# Side-chain replacements in a minibinder against a DUF4154 protein

The target was the DUF4154 domain-containing protein from Methylomonas.

Target sequence: MLFRNKRWRVYAQVLLLLPVGYGPSCCVANAALAVKDSDLIRASIIEKIARFITWPEWGGEQFTLCASANAPLLPAIQNYYANETLANKPVKLLVFEKAADVAECQVVYVNVELKDQLPAIVETVQNQPVLLVVENKNAAEQGAHIDFFIDNNKINLEVNRNALNKSGLSASYHLLKVANLVGPN

Starting binder sequence: ESDDEKYLSLIYKADQILKKYPDISFEEFEDKFEEEIKKNPKLMDFYEKNLTTEDIFEQAELLKEMNQ

Backbone model:
Amino acid sequence: MLFRNKRWRVYAQVLLLLPVGYGPSCCVANAALAVKDSDLIRASIIEKIARFITWPEWGGEQFTLCASANAPLLPAIQNYYANETLANKPVKLLVFEKAADVAECQVVYVNVELKDQLPAIVETVQNQPVLLVVENKNAAEQGAHIDFFIDNNKINLEVNRNALNKSGLSASYHLLKVANLVGPN
Amino acid sequence: ESDDEKYLSLIYKADQILKKYPDISFEEFEDKFEEEIKKNPKLMDFYEKNLTTEDIFEQAELLKEMNQ
């Protein structure tokens, strides 16, 4: 009884001779490693939410997405929106320092690290057609339009319809069906 | 890497499959998903202990519906 021998490919590591040279030691490698799959899906949630929101007419050719200079998600936002749209328009990313700067935005992303600034940001957007999306549980009850968070192996959404209405924004029925409605009313 | 980050990484993999194959059957999705996540043993271990393919598919389909 003859068994046919199978050829095995030997995989060997190739030793690379690297020239003695100048490594830009920190910035390029860290930027490549900073964009995790988990951060890309979080960045994508912003545009998925925005697709259910209707803004009053404005004359802009771009959709301005604002994020804090200190937001850990900022590299993933830059990466994800380089090839994506918001409400069928090219995205302009604006990095803000102060709450008042968000008045120019169509969408603002805020995470838990900005919780102390949240009241000022809410005040700035509450009568402006600026969607405030906060990644922190209960932020919608605090006057943000929409929050999201991960809990119990699930992506959770909370929507403040009263806050949306004050800003002249409306949410589609489809969003309201999948989200928890919070706030007065 | 936290459990929330592992969960979101799984959802990202599923979302990419559903974007590429929008009419995929569940059985074909399961095959592609498991092929992708086995490349990361820590992610595969988390998935096997905490989730089903049905859980992942349902959440990714919900995100896909949000795009419509």

All structures and changes in binding described here were computed, not measured.

## Step 1: L62D and L63V

The L62D/L63V variant was predicted to bind more weakly than the starting design, which remained the baseline. In binder helix 4, L62 had rested against target V178, and L63 against target I41, K48 and I155. The binder shifted, leaving D62 against target Q13 and V63 just grazing it, and the polar bonds to target K48 broke. Lost hydrophobic packing was a likely cause, though neither replacement was tested alone.

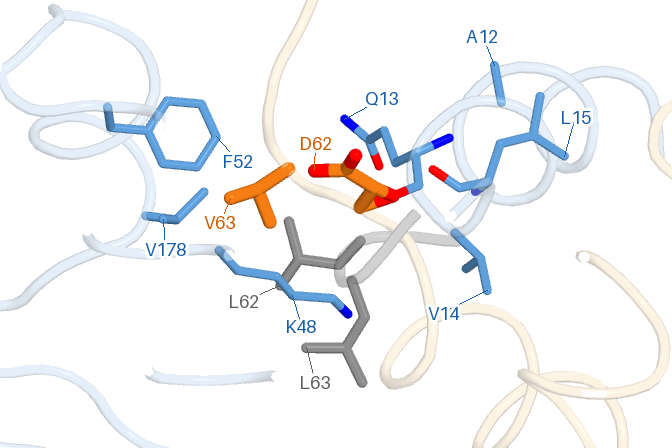
L62D and L63V near target Q13, K48 and V178, with the old binder overlaid on the new pose (old side chains gray, new orange, target residues blue). Throughout, dashed lines are the polar contacts of just the one model drawn; only those that persist from model to model count as bonds in the text.

## Step 2: D55Q and L62M

With D55Q and L62M, predicted affinity improved, and both entered the baseline. In helix 4, position 55 had no steady target contact before or after, while M62 met target V178 as leucine had. Binder L63 lost contact with target I155. These contacts did not explain the gain or assign it to either replacement.

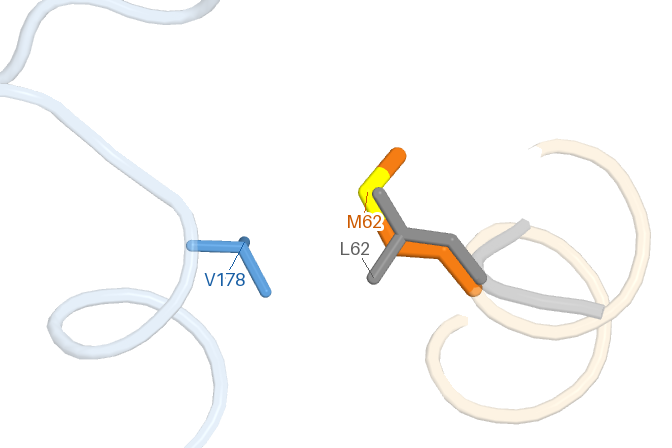
L62M beside target V178.

## Step 3: K13Q

For the binder carrying K13Q, modelled association was on par with the baseline, which was retained. In helix 1, the salt bridge from K13 to target D37 became a hydrogen bond, suggesting that a neutral donor could stand in for the charge.

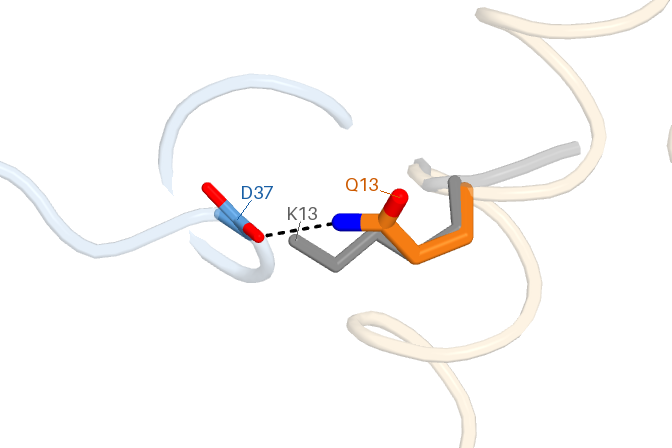
K13Q beside target D37.

## Step 4: K13H

The binding prediction for K13H was essentially no change, so K13 stayed. Histidine also hydrogen-bonded to target D37, further evidence that this salt bridge was dispensable.

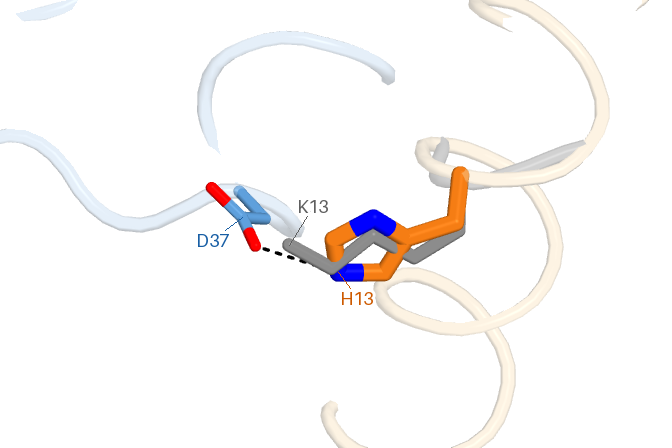
K13H beside target D37, with the old binder overlaid on the new pose.

## Step 5: L51F

The L51F variant was expected to bind more weakly than the baseline and was discarded. Both side chains at this loop position lay against target N153. Elsewhere, target I155 gained packing from binder L63 but lost it from binder Q59, an exchange that offered no clear explanation.

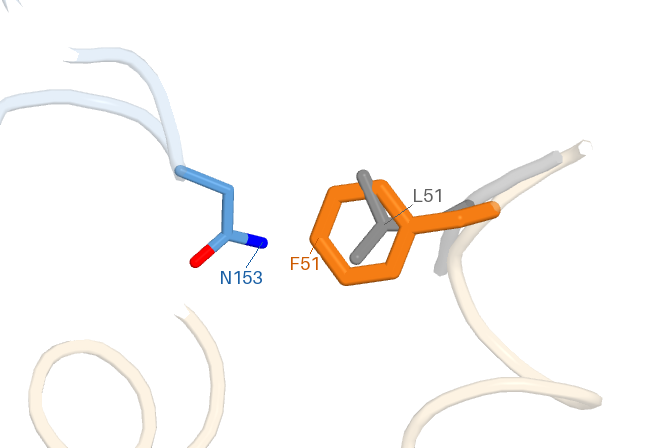
L51F beside target N153.

## Step 6: L8Q

With L8Q, predicted affinity worsened sharply, and leucine was kept. From helix 1, L8 had nestled among target S38, I41, R42, I150 and I155. Glutamine reached all but I155, and binder D4 lost target I150. Burying a polar amide among isoleucines probably cost favorable interactions with water and returned little.

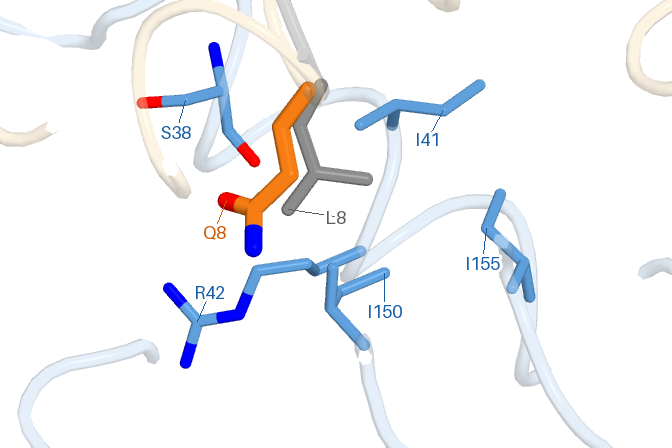
L8Q among target S38, I41, R42, I150 and I155.

## Step 7: Y7W and L51V

For the binder carrying Y7W and L51V, computed association roughly matched the baseline, and neither was adopted. In helix 1, W7 preserved tyrosine's packing against target I150, N153 and K154 but lost its hydrogen bond to the N153 backbone. The smaller V51 only brushed target N153. Binder M62 and L63 gained contact with target I155 as binder L8 and Q59 lost packing there, so gains and losses may have balanced.

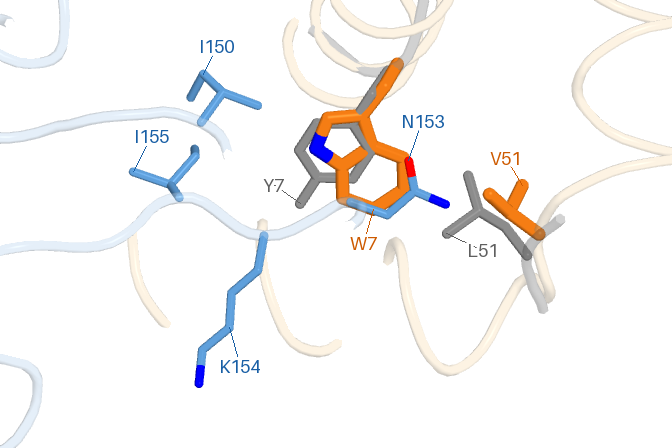
Y7W and L51V near target I150, N153, K154 and I155.

## Step 8: N67D

The binding prediction for N67D was a gain, and it joined the baseline. At the end of helix 4, N67 had only grazed target K48 and R51, whereas D67 formed a salt bridge with K48, and binder D15 gave up its own. Binder E5 also gained a salt bridge to target R42 and a hydrogen bond to target S38, while approaching the like-charged target D39. Better charge pairing plausibly outweighed some lost packing at target I155.

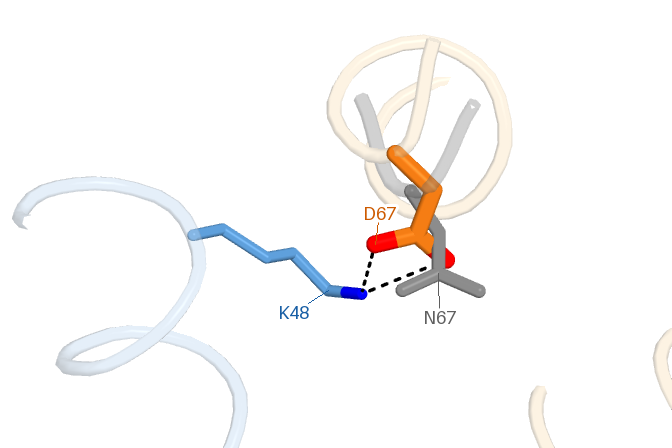
N67D beside target K48, with the old binder overlaid on the new pose.

## Step 9: Y12G and E48L

The Y12G/E48L variant was predicted to bind far more weakly than the baseline and was rejected. In helix 1, Y12 had covered target D37, L40 and I41, but glycine scarcely reached I41. In helix 3, L48 lost the contact E48 had made with target W8. The binder shifted, and its L8 left target I41. Glycine removes packing surface and tends to destabilize helices, although either replacement could have contributed.

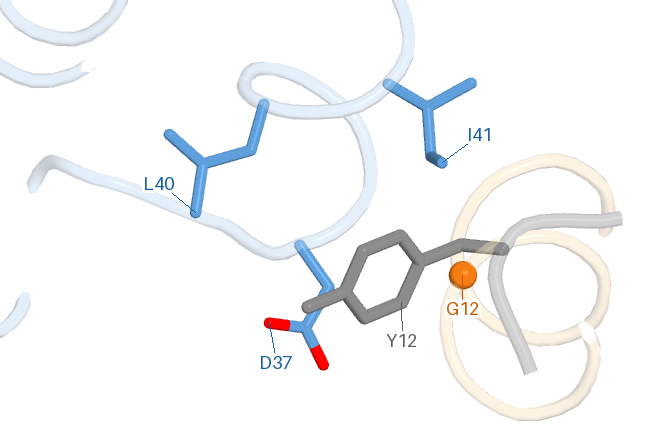
Y12G facing target D37, L40 and I41.

## Step 10: L8K

With L8K, computed affinity fell steeply, and the baseline stood. Lysine kept leucine's neighbors, target S38, I41, R42 and I150, but brought a positive charge close to R42, which lost its salt bridge to binder E5. Together with L8Q, this suggested a site that needed a nonpolar side chain, with repulsion an added burden for lysine.

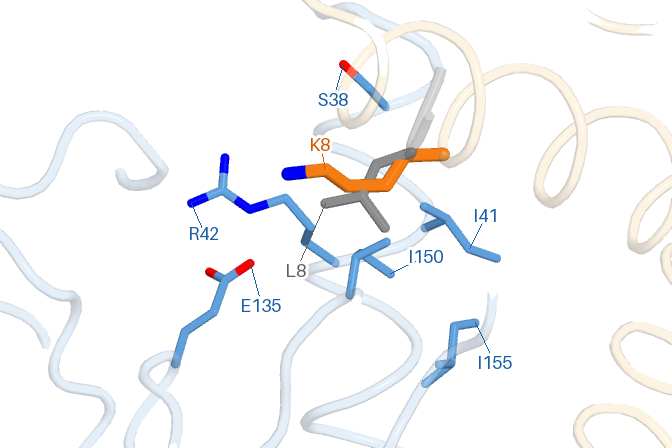
L8K among target S38, I41, R42 and I150.

## Step 11: E35K and L51Y

For the binder carrying E35K and L51Y, predicted association was level with the baseline, so neither was kept. Position 35, in helix 2, had no lasting target contact in either form. Y51 lay against target N153 as leucine had, though binder N50 lost its backbone hydrogen bond there. Unless E35K masked a cost, ring size alone could not explain the earlier L51F result.

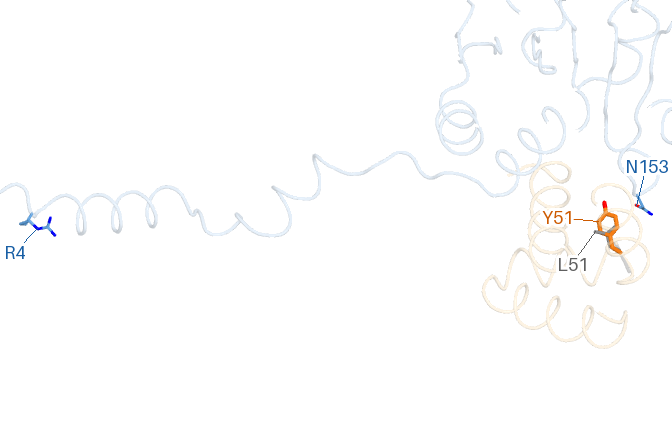
L51Y near target R4 and N153.

## Step 12: D4R and Y12F

The binding prediction for D4R with Y12F was a loss, and both were dropped. F12 preserved tyrosine's contacts with target D37, L40 and I41. In helix 1, binder R4 still met target I150 and added a salt bridge to target E135, but approached target R42. Binder E5 lost its bonds to target S38 and R42. Disturbed charge pairing was a plausible cause, but a role for the missing tyrosine hydroxyl could not be excluded.

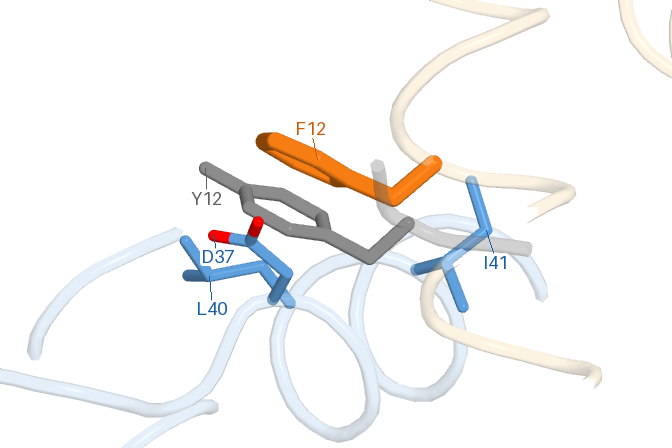
Y12F facing target D37, L40 and I41.

## Step 13: Y12I and M44Y

The Y12I/M44Y variant was expected to bind much more weakly than the baseline and was set aside. I12 retained target D37 and I41 but lost L40, while Y44, in helix 3, lost methionine's contact with target W8. The binder moved, and its E5 parted from target S38 and R42. As in step 9, the ring at position 12 and a contact with target W8 vanished together, so their effects could not be separated.

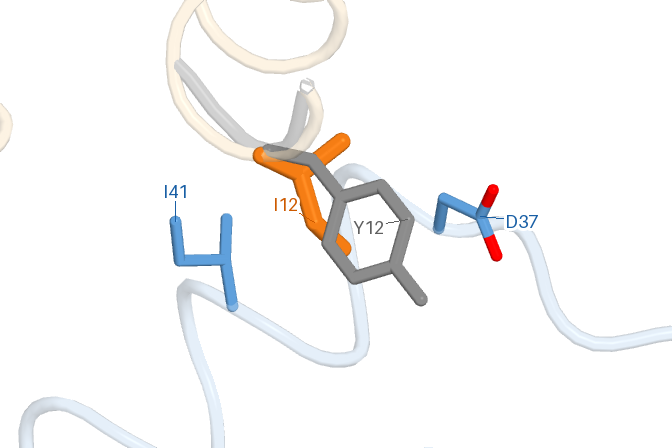
Y12I near target D37 and I41, with the old binder overlaid on the new pose.

## Step 14: K49Y

With K49Y, predicted affinity was maintained, and the baseline was unchanged. Neither side chain at this helix 3 position engaged the target steadily, consistent with the neutral result.

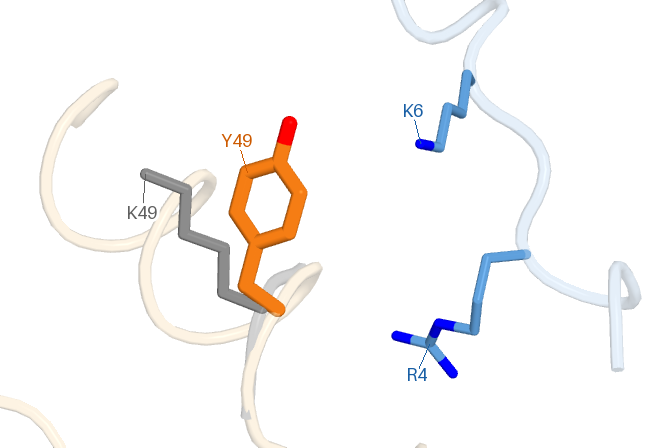
K49Y with target R4 and K6.

## Step 15: T52W

For the binder carrying T52W, modelled association was comparable to the baseline, so T52 remained. This loop threonine had only skimmed target R4, and tryptophan found no stable partner for its larger surface.

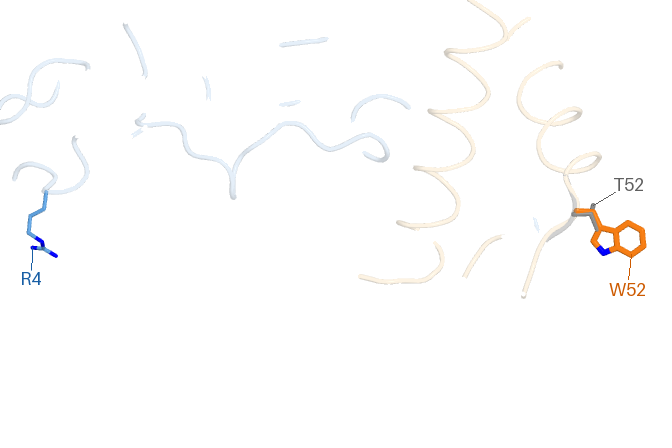
T52W with target R4.

## Step 16: Y7M and M66W

The binding prediction for Y7M with M66W was no appreciable change, and neither was carried forward. M7 still touched target N153 but lost tyrosine's hydrogen bond and its contacts with target I150 and K154. In helix 4, W66 kept methionine's contacts with target K48, F52 and L157 and added V178. A gain at one site may have offset a loss at the other, or both may have been neutral.

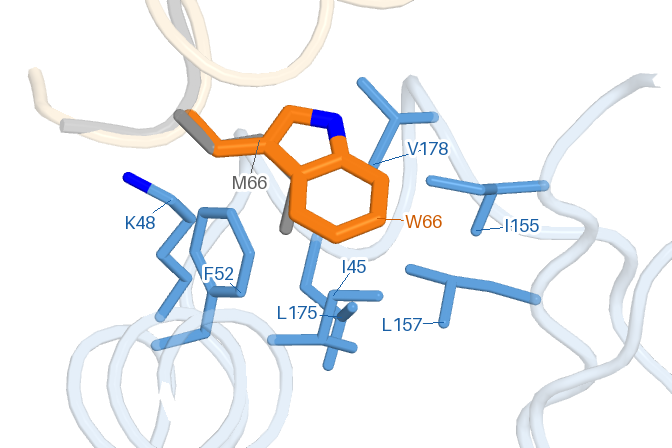
M66W among target K48, F52, L157 and V178.

## Step 17: Y47F

The Y47F variant was predicted to bind more weakly than the baseline, so tyrosine stayed. In helix 3, removing the hydroxyl ended a marginal contact with target R4, while binder L8 regained target I155. These small differences did not account for the loss.

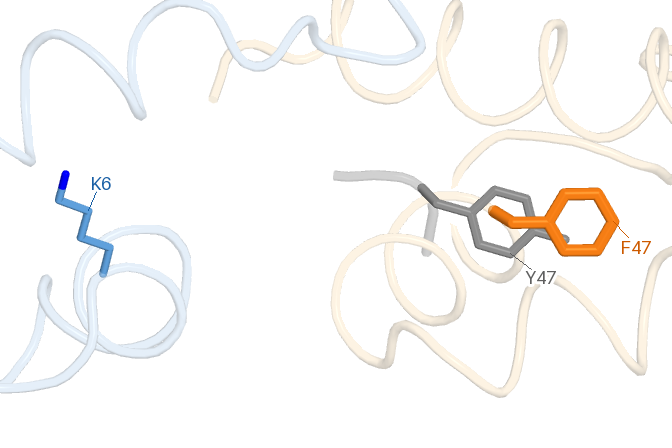
Y47F with target K6.

## The final design and the target's preferences

The best design carried D55Q, L62M and N67D. It was predicted to bind far better than the start, with a confidently modelled interface.

Final binder sequence: ESDDEKYLSLIYKADQILKKYPDISFEEFEDKFEEEIKKNPKLMDFYEKNLTTEQIFEQAEMLKEMDQ

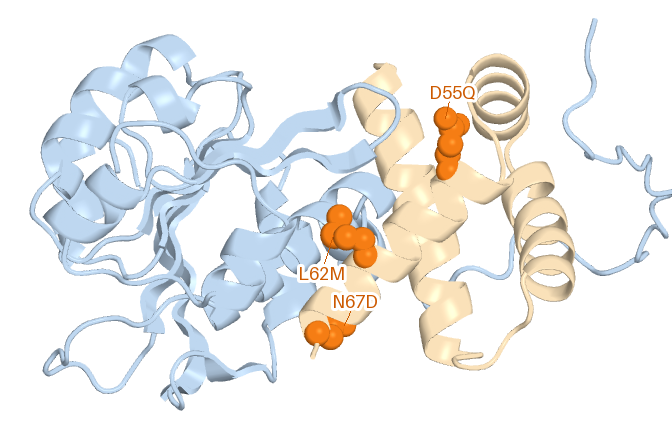
The final complex, with the target pale blue, the binder pale orange and the D55Q, L62M and N67D side chains as orange spheres.

The predictions favored an interface carried mainly by binder helices 1 and 4. In helix 1, the clearest preference was for nonpolar L8 against target I41 and I150. An aromatic residue at position 12, over target L40 and I41, also appeared useful, though it was changed only in pairs. Binder Y7 covered target I150, N153 and K154, while position 13 accepted several hydrogen-bond donors opposite target D37.

In helix 4, the predictions favored acidic D67 beside target K48, and Q55 with M62 as a pair. Hydrophobic L63 and M66 lay against target I41 and F52, respectively. Elsewhere, the models supported keeping binder Y47 and, less certainly, M44 and E48 against target W8.

The predictions disfavored polar or charged residues at binder position 8 and phenylalanine at 47 or 51. Paired replacements also cautioned against removing the ring at 12, adding positive charge at 4 near target R42, and combining an acid at 62 with a smaller side chain at 63.